Nanobody design against a ubiquitin-like domain-containing protein from Paramecium

Target, a Paramecium ubiquitin-like domain-containing protein: MNQRFKCCTNESIQDRFTIIVENHENDRDYIEVTLNEKIFDVKKRIFNQQINPAKSQLYFKRTKLQNDQTIKDCQLKQDSMVYIIYGDNISE

Starting nanobody, numbered sequentially along the chain: QVQLQESGGGLVQAGGSLRLSCAASGTLDDVLIEGWYRQAPGKEREFVAAIILTTDTVYADSVKGRFTISRDNAKNTVYLQMNSLKPEDTAVYYCAVPEPSDPTDRFTDYWGQGTQVTVSS

Here is the predicted structure of the unmutated complex.
């Protein structure tokens, strides 16, 4: 077994995994992410782009995820459970 | 380990007010999502309100402007102030919090036993 990584050169395919995003009504979305992605960019894709990223917040393990953090900075991994809240009175 | 106890339910005439309390035991201080949900007979549970880190609140559209969620950190207690009550608010009200553990936790892992709210016309 001489190739565990065929043609990958540390591109996003090796870093790609799925996180689970749950909202306050227990609806879930499954979001494919890469390690270098910013949290703000991930927010744009949640629930089929129906969430206003500026009026939403993500939480992992009781910690608010900051928009300028990367997936790696937040220590997210395959099947990490992330909570989202959103609405007109939510900032950031 | 978290234990939740609701109180403050009862019978009230339409237009009246009630304040529900949810007392929590255990540590929920760092990142806390505390929610109120309700279930009327024969219906699915529905979201009412949540408070996160005592700073952010979210409300169902049906209760906005009438209900207010708040937290007393010293008492480790979450309140739901319900004003301008309507017969359609009649339900068992539950508080819920997520399990504080690894990424497999759900946001509503611990529930209280519920408190009945009945609004007569």
């Amino acid at each position: 077994m001489n190739q565990r990584f065929k043609c990958c050169t540390n591109e996003s395919i090796q870093d790609r995994f799925t996180i689970i995003v749950e909202n306050h009504e227990n609806d879930r979305d499954y979001i494919e992410v890469t390690l270098n992605e910013k949290i703000f960019d991930v927010k744009k894709r949640i629930f089929n782009q129906q969430i206003n990223p500026a009026k939403s917040q993500l939480y992992f393990k009781r910690t608010k995820l900051q928009n300028d953090q990367t997936i790696k900075d937040c220590q997210l991994k395959q099947d990490s459970m992330v909570y989202i809240i959103y609405g007109d009175n939510i900032s950031e | 380990q978290v234990q939740l106890q609701e109180s403050g339910g009862g019978l009230v005439q339409a237009g009246g007010s009630l304040r529900l309390s949810c007392a929590a035991s255990g540590t929920l201080d760092d990142v806390l999502i505390e929610g109120w949900y309700r279930q009327a007979p024969g219906k699915e549970r529905e979201f009412v309100a949540a408070i996160i880190l005592t700073t952010d609140t979210v409300y169902a559209d049906s209760v906005k402007g009438r209900f207010t969620i708040s937290r007393d950190n010293a008492k480790n207690t979450v309140y739901l102030q319900m004003n301008s009550l309507k017969p359609e608010d009649t339900a068992v009200y539950y508080c819920a919090v997520p399990e504080p553990s690894d990424p497999t936790d759900r946001f509503t892992d611990y529930w209280g036993q519920g408190t009945q709210v009945t609004v007569s016309s």

All structures and effects on binding were computed predictions, not measurements.

1. Replacing I with L at position 33, D with H at 56 and R with S at 106 left the binder's predicted hold about as it was. The binder shifted, bringing L33 against target H24 and Y83, and H56 against target N89. Position 106 lost its salt bridge to target E22, while binder E99 gained one to target R62, perhaps in compensation. The starting design remained the template.

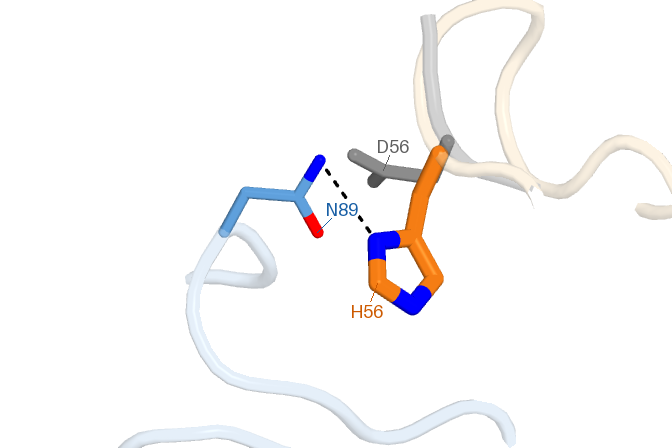
D to H at position 56 near target N89, with the old binder laid onto the new pose (old side chain gray, new orange, target blue). Here and below, any dashes link polar atoms that lie close in one sampled model; a bond that most other predictions lack is treated as absent in the text.

2. With I to L at position 52, V to S at 58 and F to I at 107, the modelled complex seemed more loosely bound. The original residues had rested against target Y59 and I85, H24, and E22 and Y83, respectively. The variant could not be placed reliably, and no single replacement could be blamed.

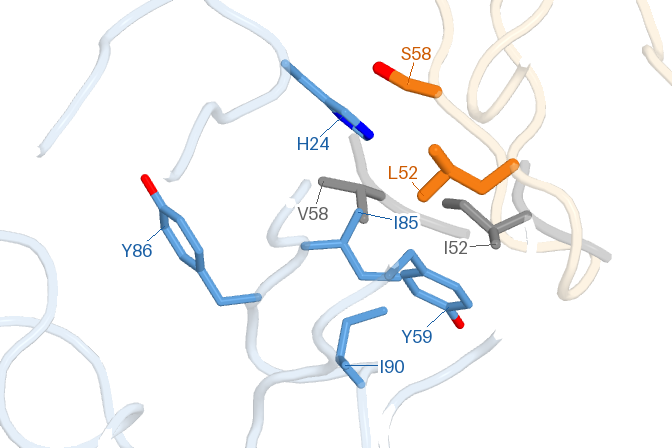
I to L at position 52 and V to S at 58, with target H24, Y59 and I85.

3. For L to I at position 53, predicted binding held roughly steady. This CDR2 side chain traded target Y59 for R62, and binder T57 lost a hydrogen bond to target N89.

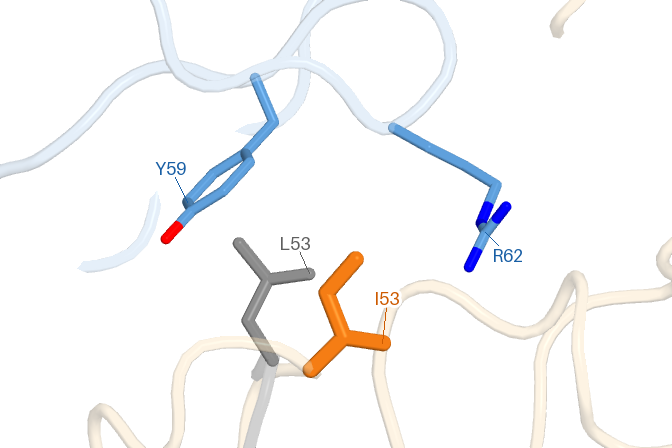
L to I at position 53, with target Y59 and R62.

4. V to N at position 58 with R to T at 106 was a predicted setback. It removed a nonpolar contact with target H24 and the salt bridge to target E22, and no dependable structure emerged. As in variant 2, position 58 became polar, although neither variant isolated that change.

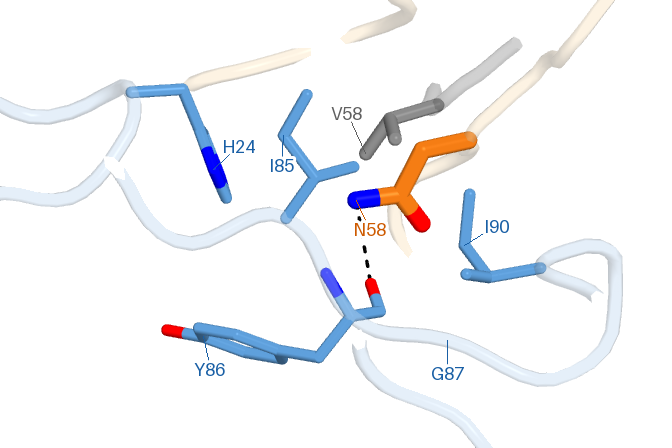
V to N at position 58, with target H24, I85 and I90.

5. When R to Y at position 106 was introduced, computed binding hardly changed. The ring lay against target Y83, and binder D56 gained a salt bridge to target K64. The arginine's bridge to target E22 therefore seemed dispensable.

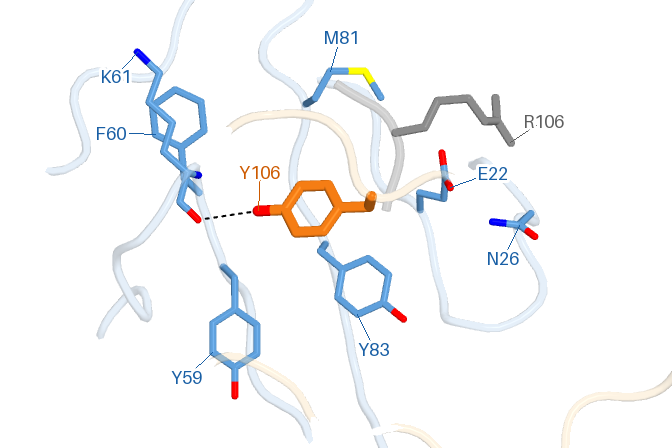
R to Y at position 106, with target E22 and Y83.

6. The model indicated that T to I at position 57, R to D at 106 and T to L at 108 weakened the interface. The threonines had hydrogen-bonded to target N89 and N26, and the new aspartate might have repelled target E22. The binder's placement was too uncertain to check this.

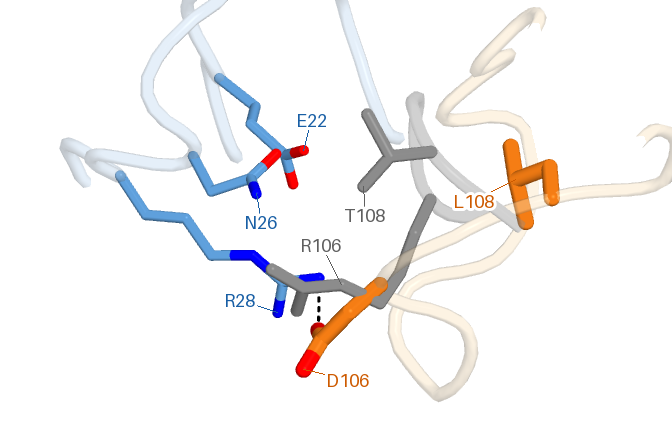
R to D at position 106 and T to L at 108, with target E22, N26 and R28.

7. T to I at position 57 alone loosened the predicted hold, again without a reliable placement. Threonine had made two hydrogen bonds to target N89, one through the backbone. Variants 1, 3 and 5 had lost the other harmlessly, so isoleucine's bulk or nonpolar character may have been the problem.

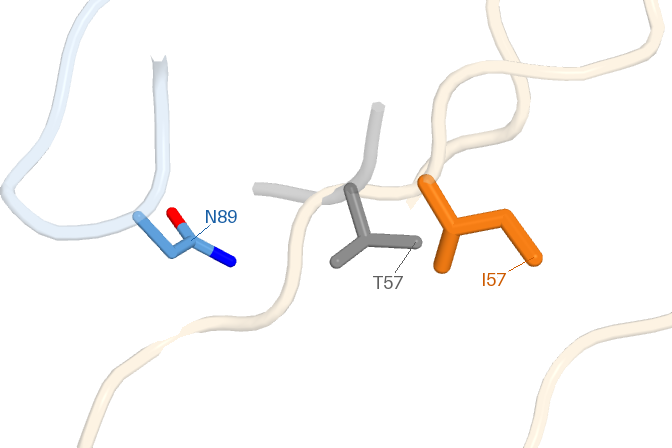
T to I at position 57, with target N89.

8. With D to N at position 105, the modelled complex seemed about as tightly bound. Aspartate had only grazed target M81, and asparagine merely brushed target E22 and R28, so this charge apparently mattered little here.

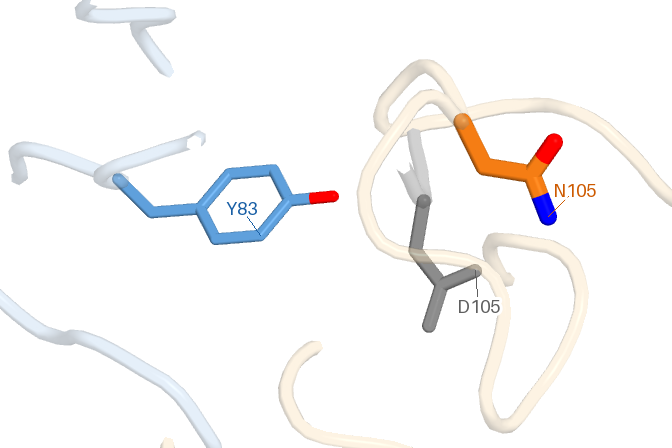
D to N at position 105, with target Y83.

9. For Y to Q at binder position 59 and D to E at 102, predicted binding stayed about level. Glutamine turned a faint contact with target N89 into a hydrogen bond, while position 102 still had no lasting partner. The binder shifted and gained bonds to target R62 and K64, without evident benefit.

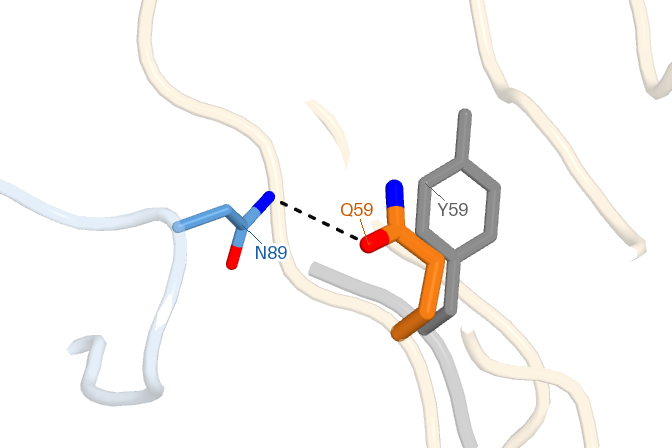
Y to Q at binder position 59, with target N89.

10. P to K at position 98 was a predicted improvement. Proline had made no consistent contact, whereas lysine formed a salt bridge with target E22 and lay against target Y83. A long hydrocarbon stem with a positive tip plausibly suited this pairing of ring and acid. The binder shifted, also gaining contacts with target F60, K61 and R62. This variant became the template.

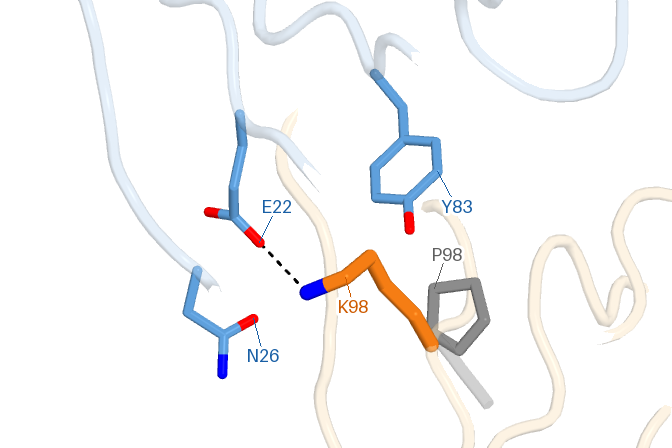
P to K at position 98, with target E22, N26 and Y83.

11. D to N at position 30, V to I at 31 and P to I at 100 tightened the predicted hold. Binder N30 still touched target R62 but gave up the salt bridge, while binder I31 gained a backbone hydrogen bond to that arginine. Position 100 now reached target R62 as well as K61, whose long stems can accept nonpolar packing. The credit could not be divided, and all three entered the template.

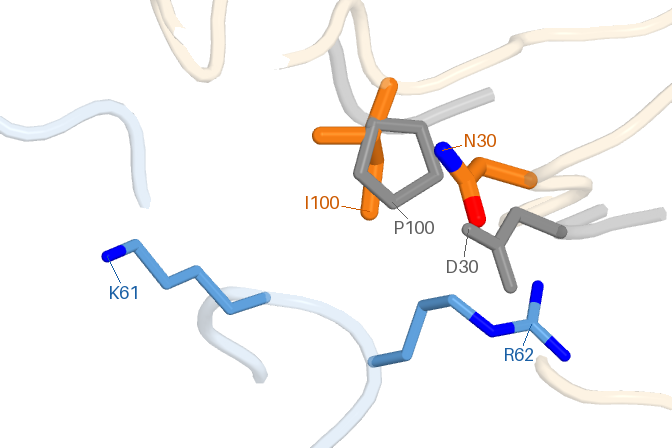
P to I at position 100 and D to N at 30, with target K61 and R62.

12. With T to E at position 55 and D to P at 56, the modelled complex seemed more tightly bound. Position 55 had no stable contact before or after. Position 56 exchanged a hydrogen bond to target Y59 and a salt bridge to target K64 for packing against target I85. Nonpolar contact or a stiffer CDR2 may have helped, though neither replacement was tested alone. Both were kept.

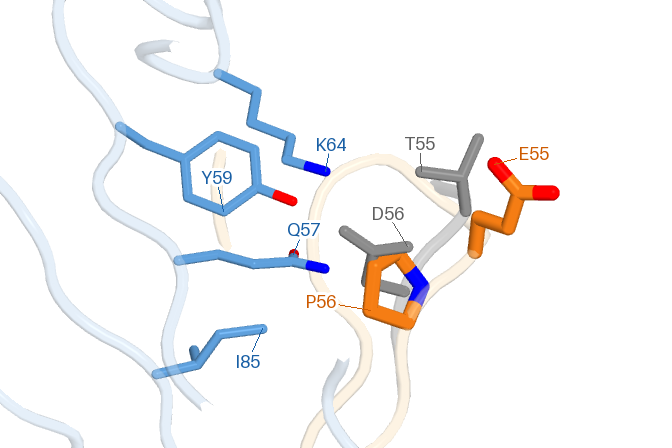
D to P at position 56 and T to E at 55, with target Y59, K64 and I85.

13. For I to L at position 31 and L to M at 32, predicted binding deteriorated. The backbone bond to target R62 survived, and methionine reached target Y59 in addition to Y83. However, CDR3 lost contacts with target D79, M81 and V82, suggesting that a local gain had cost packing elsewhere.

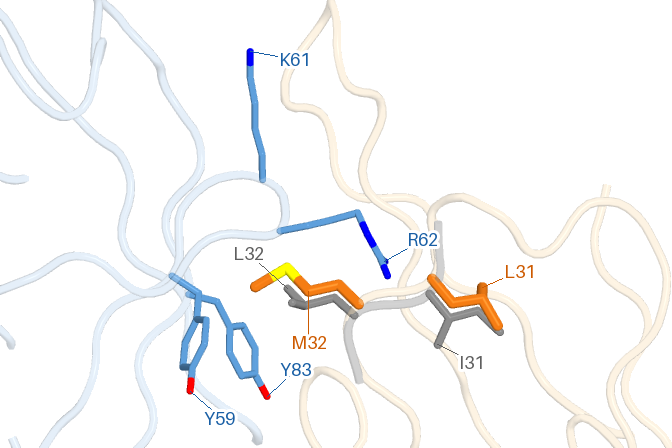
L to M at position 32 and I to L at 31, with target Y59, R62 and Y83.

14. K to L at position 98 with F to K at 107 was a large predicted setback and gave no trustworthy structure. Lysine had engaged target E22, N26 and Y83, while phenylalanine had covered target E22, M81, V82 and Y83. Leucine could not supply the polar bonds, and a flexible lysine was probably a poor substitute for the ring.

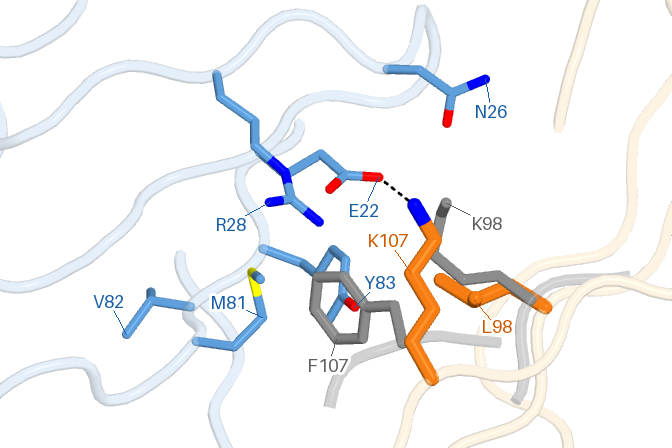
F to K at position 107 and K to L at 98, with target E22, N26, M81 and Y83.

15. When L to A at position 53 was introduced, computed binding declined. Alanine still touched target Y59 but no longer reached R62, and binder F107 lost contact with target V82. Since isoleucine had been tolerated earlier, this site seemed to need nonpolar bulk.

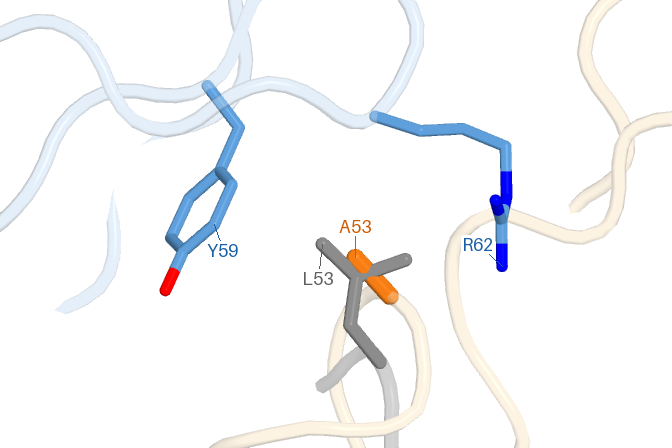
L to A at position 53, with target Y59 and R62.

16. The model indicated that L to G at position 53 and P to V at 56 greatly weakened the interface. Glycine lost both target Y59 and R62, and valine only skimmed target I85, where proline had packed. Together they may also have made CDR2 too flexible.

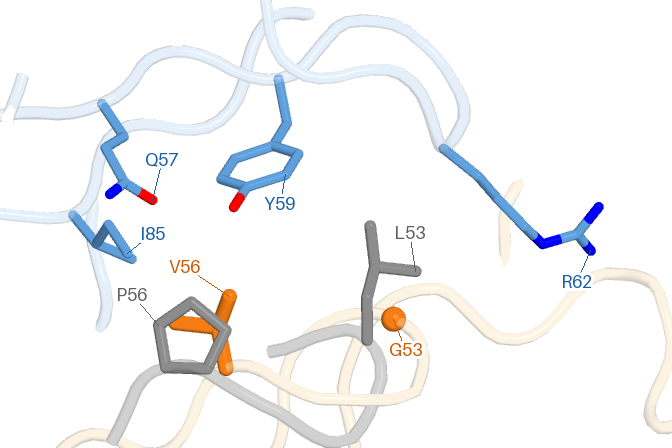
P to V at position 56 and L to G at 53, with target Y59, R62 and I85.

17. I to A at position 33 left the predicted hold tighter. Alanine retained the contact with target Y83, and binder F47 gained one with target E25. The smaller residue may have let the surfaces settle together, although the contacts did not establish this. This variant became the template.

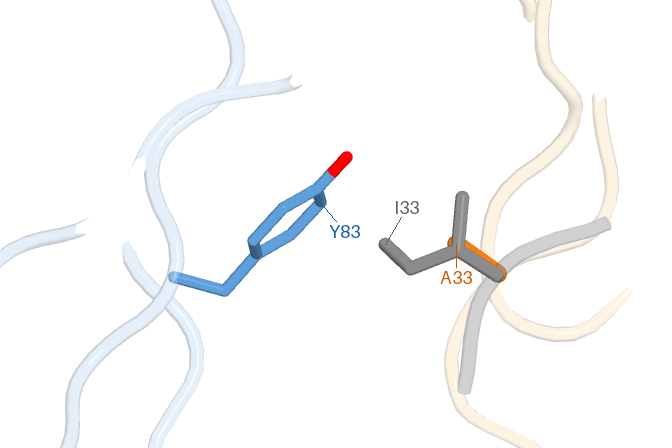
I to A at position 33, with target Y83.

18. With D to T at position 109, the modelled complex seemed more loosely bound. The replacement removed a negative charge close to target E22, but also the hydrogen bond to target N26. That bond apparently outweighed any repulsion.

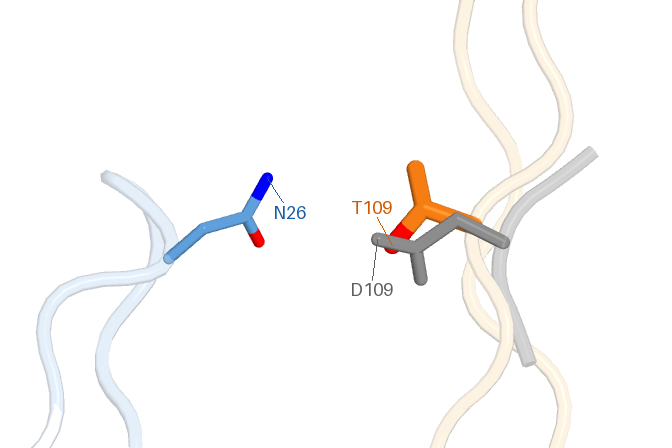
D to T at position 109, with target N26.

19. For L to Y at position 32 and D to E at 105, predicted binding deteriorated sharply. Position 105 kept its salt bridge to target K61, and tyrosine hydrogen-bonded to that lysine's backbone. However, binder positions 32 and 52 lost contact with target Y59, A33 with target Y83, and I100 with target R62. The larger ring may have displaced its neighbours, though it was not tested alone.

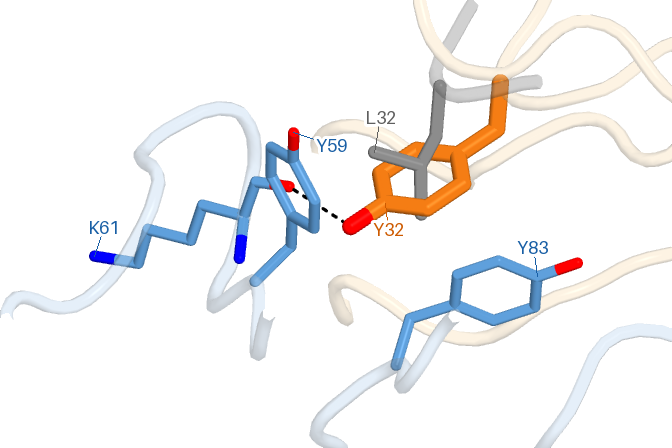
L to Y at position 32, with target Y59, K61 and Y83.

The best design was variant 17, which combined the replacements of variants 10, 11, 12 and 17. It was predicted to bind far better than the starting nanobody, with a confidently modelled interface.

Final sequence: QVQLQESGGGLVQAGGSLRLSCAASGTLDNILAEGWYRQAPGKEREFVAAIILTEPTVYADSVKGRFTISRDNAKNTVYLQMNSLKPEDTAVYYCAVKEISDPTDRFTDYWGQGTQVTVSS

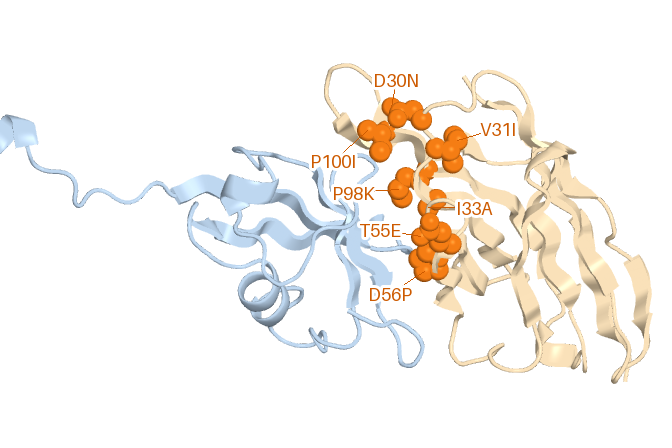
The final complex, with the target pale blue, the binder pale orange and side chains that differ from the start as orange spheres.

The predictions favored close nonpolar coverage of target Y59, M81, Y83 and I85. On the binder, this meant aromatic F107, aliphatic L32, I52, L53 and V58, compact P56 and small A33. Alongside these, they favored a lysine at binder position 98 facing target E22, and hydrogen bonds from binder D109 to target N26 and from binder T57 to target N89. Binder I31, I100 and D105 met the target's basic K61 and R62 through a backbone bond, packing and a salt bridge, while framework Y37 and F47 held target H24.

The predictions argued against shrinking position 53, isoleucine at 57 and threonine at 109. Less certainly, because the replacements came in groups, they also disfavored a larger residue at 32, a polar one at 58, and giving up K98 and F107.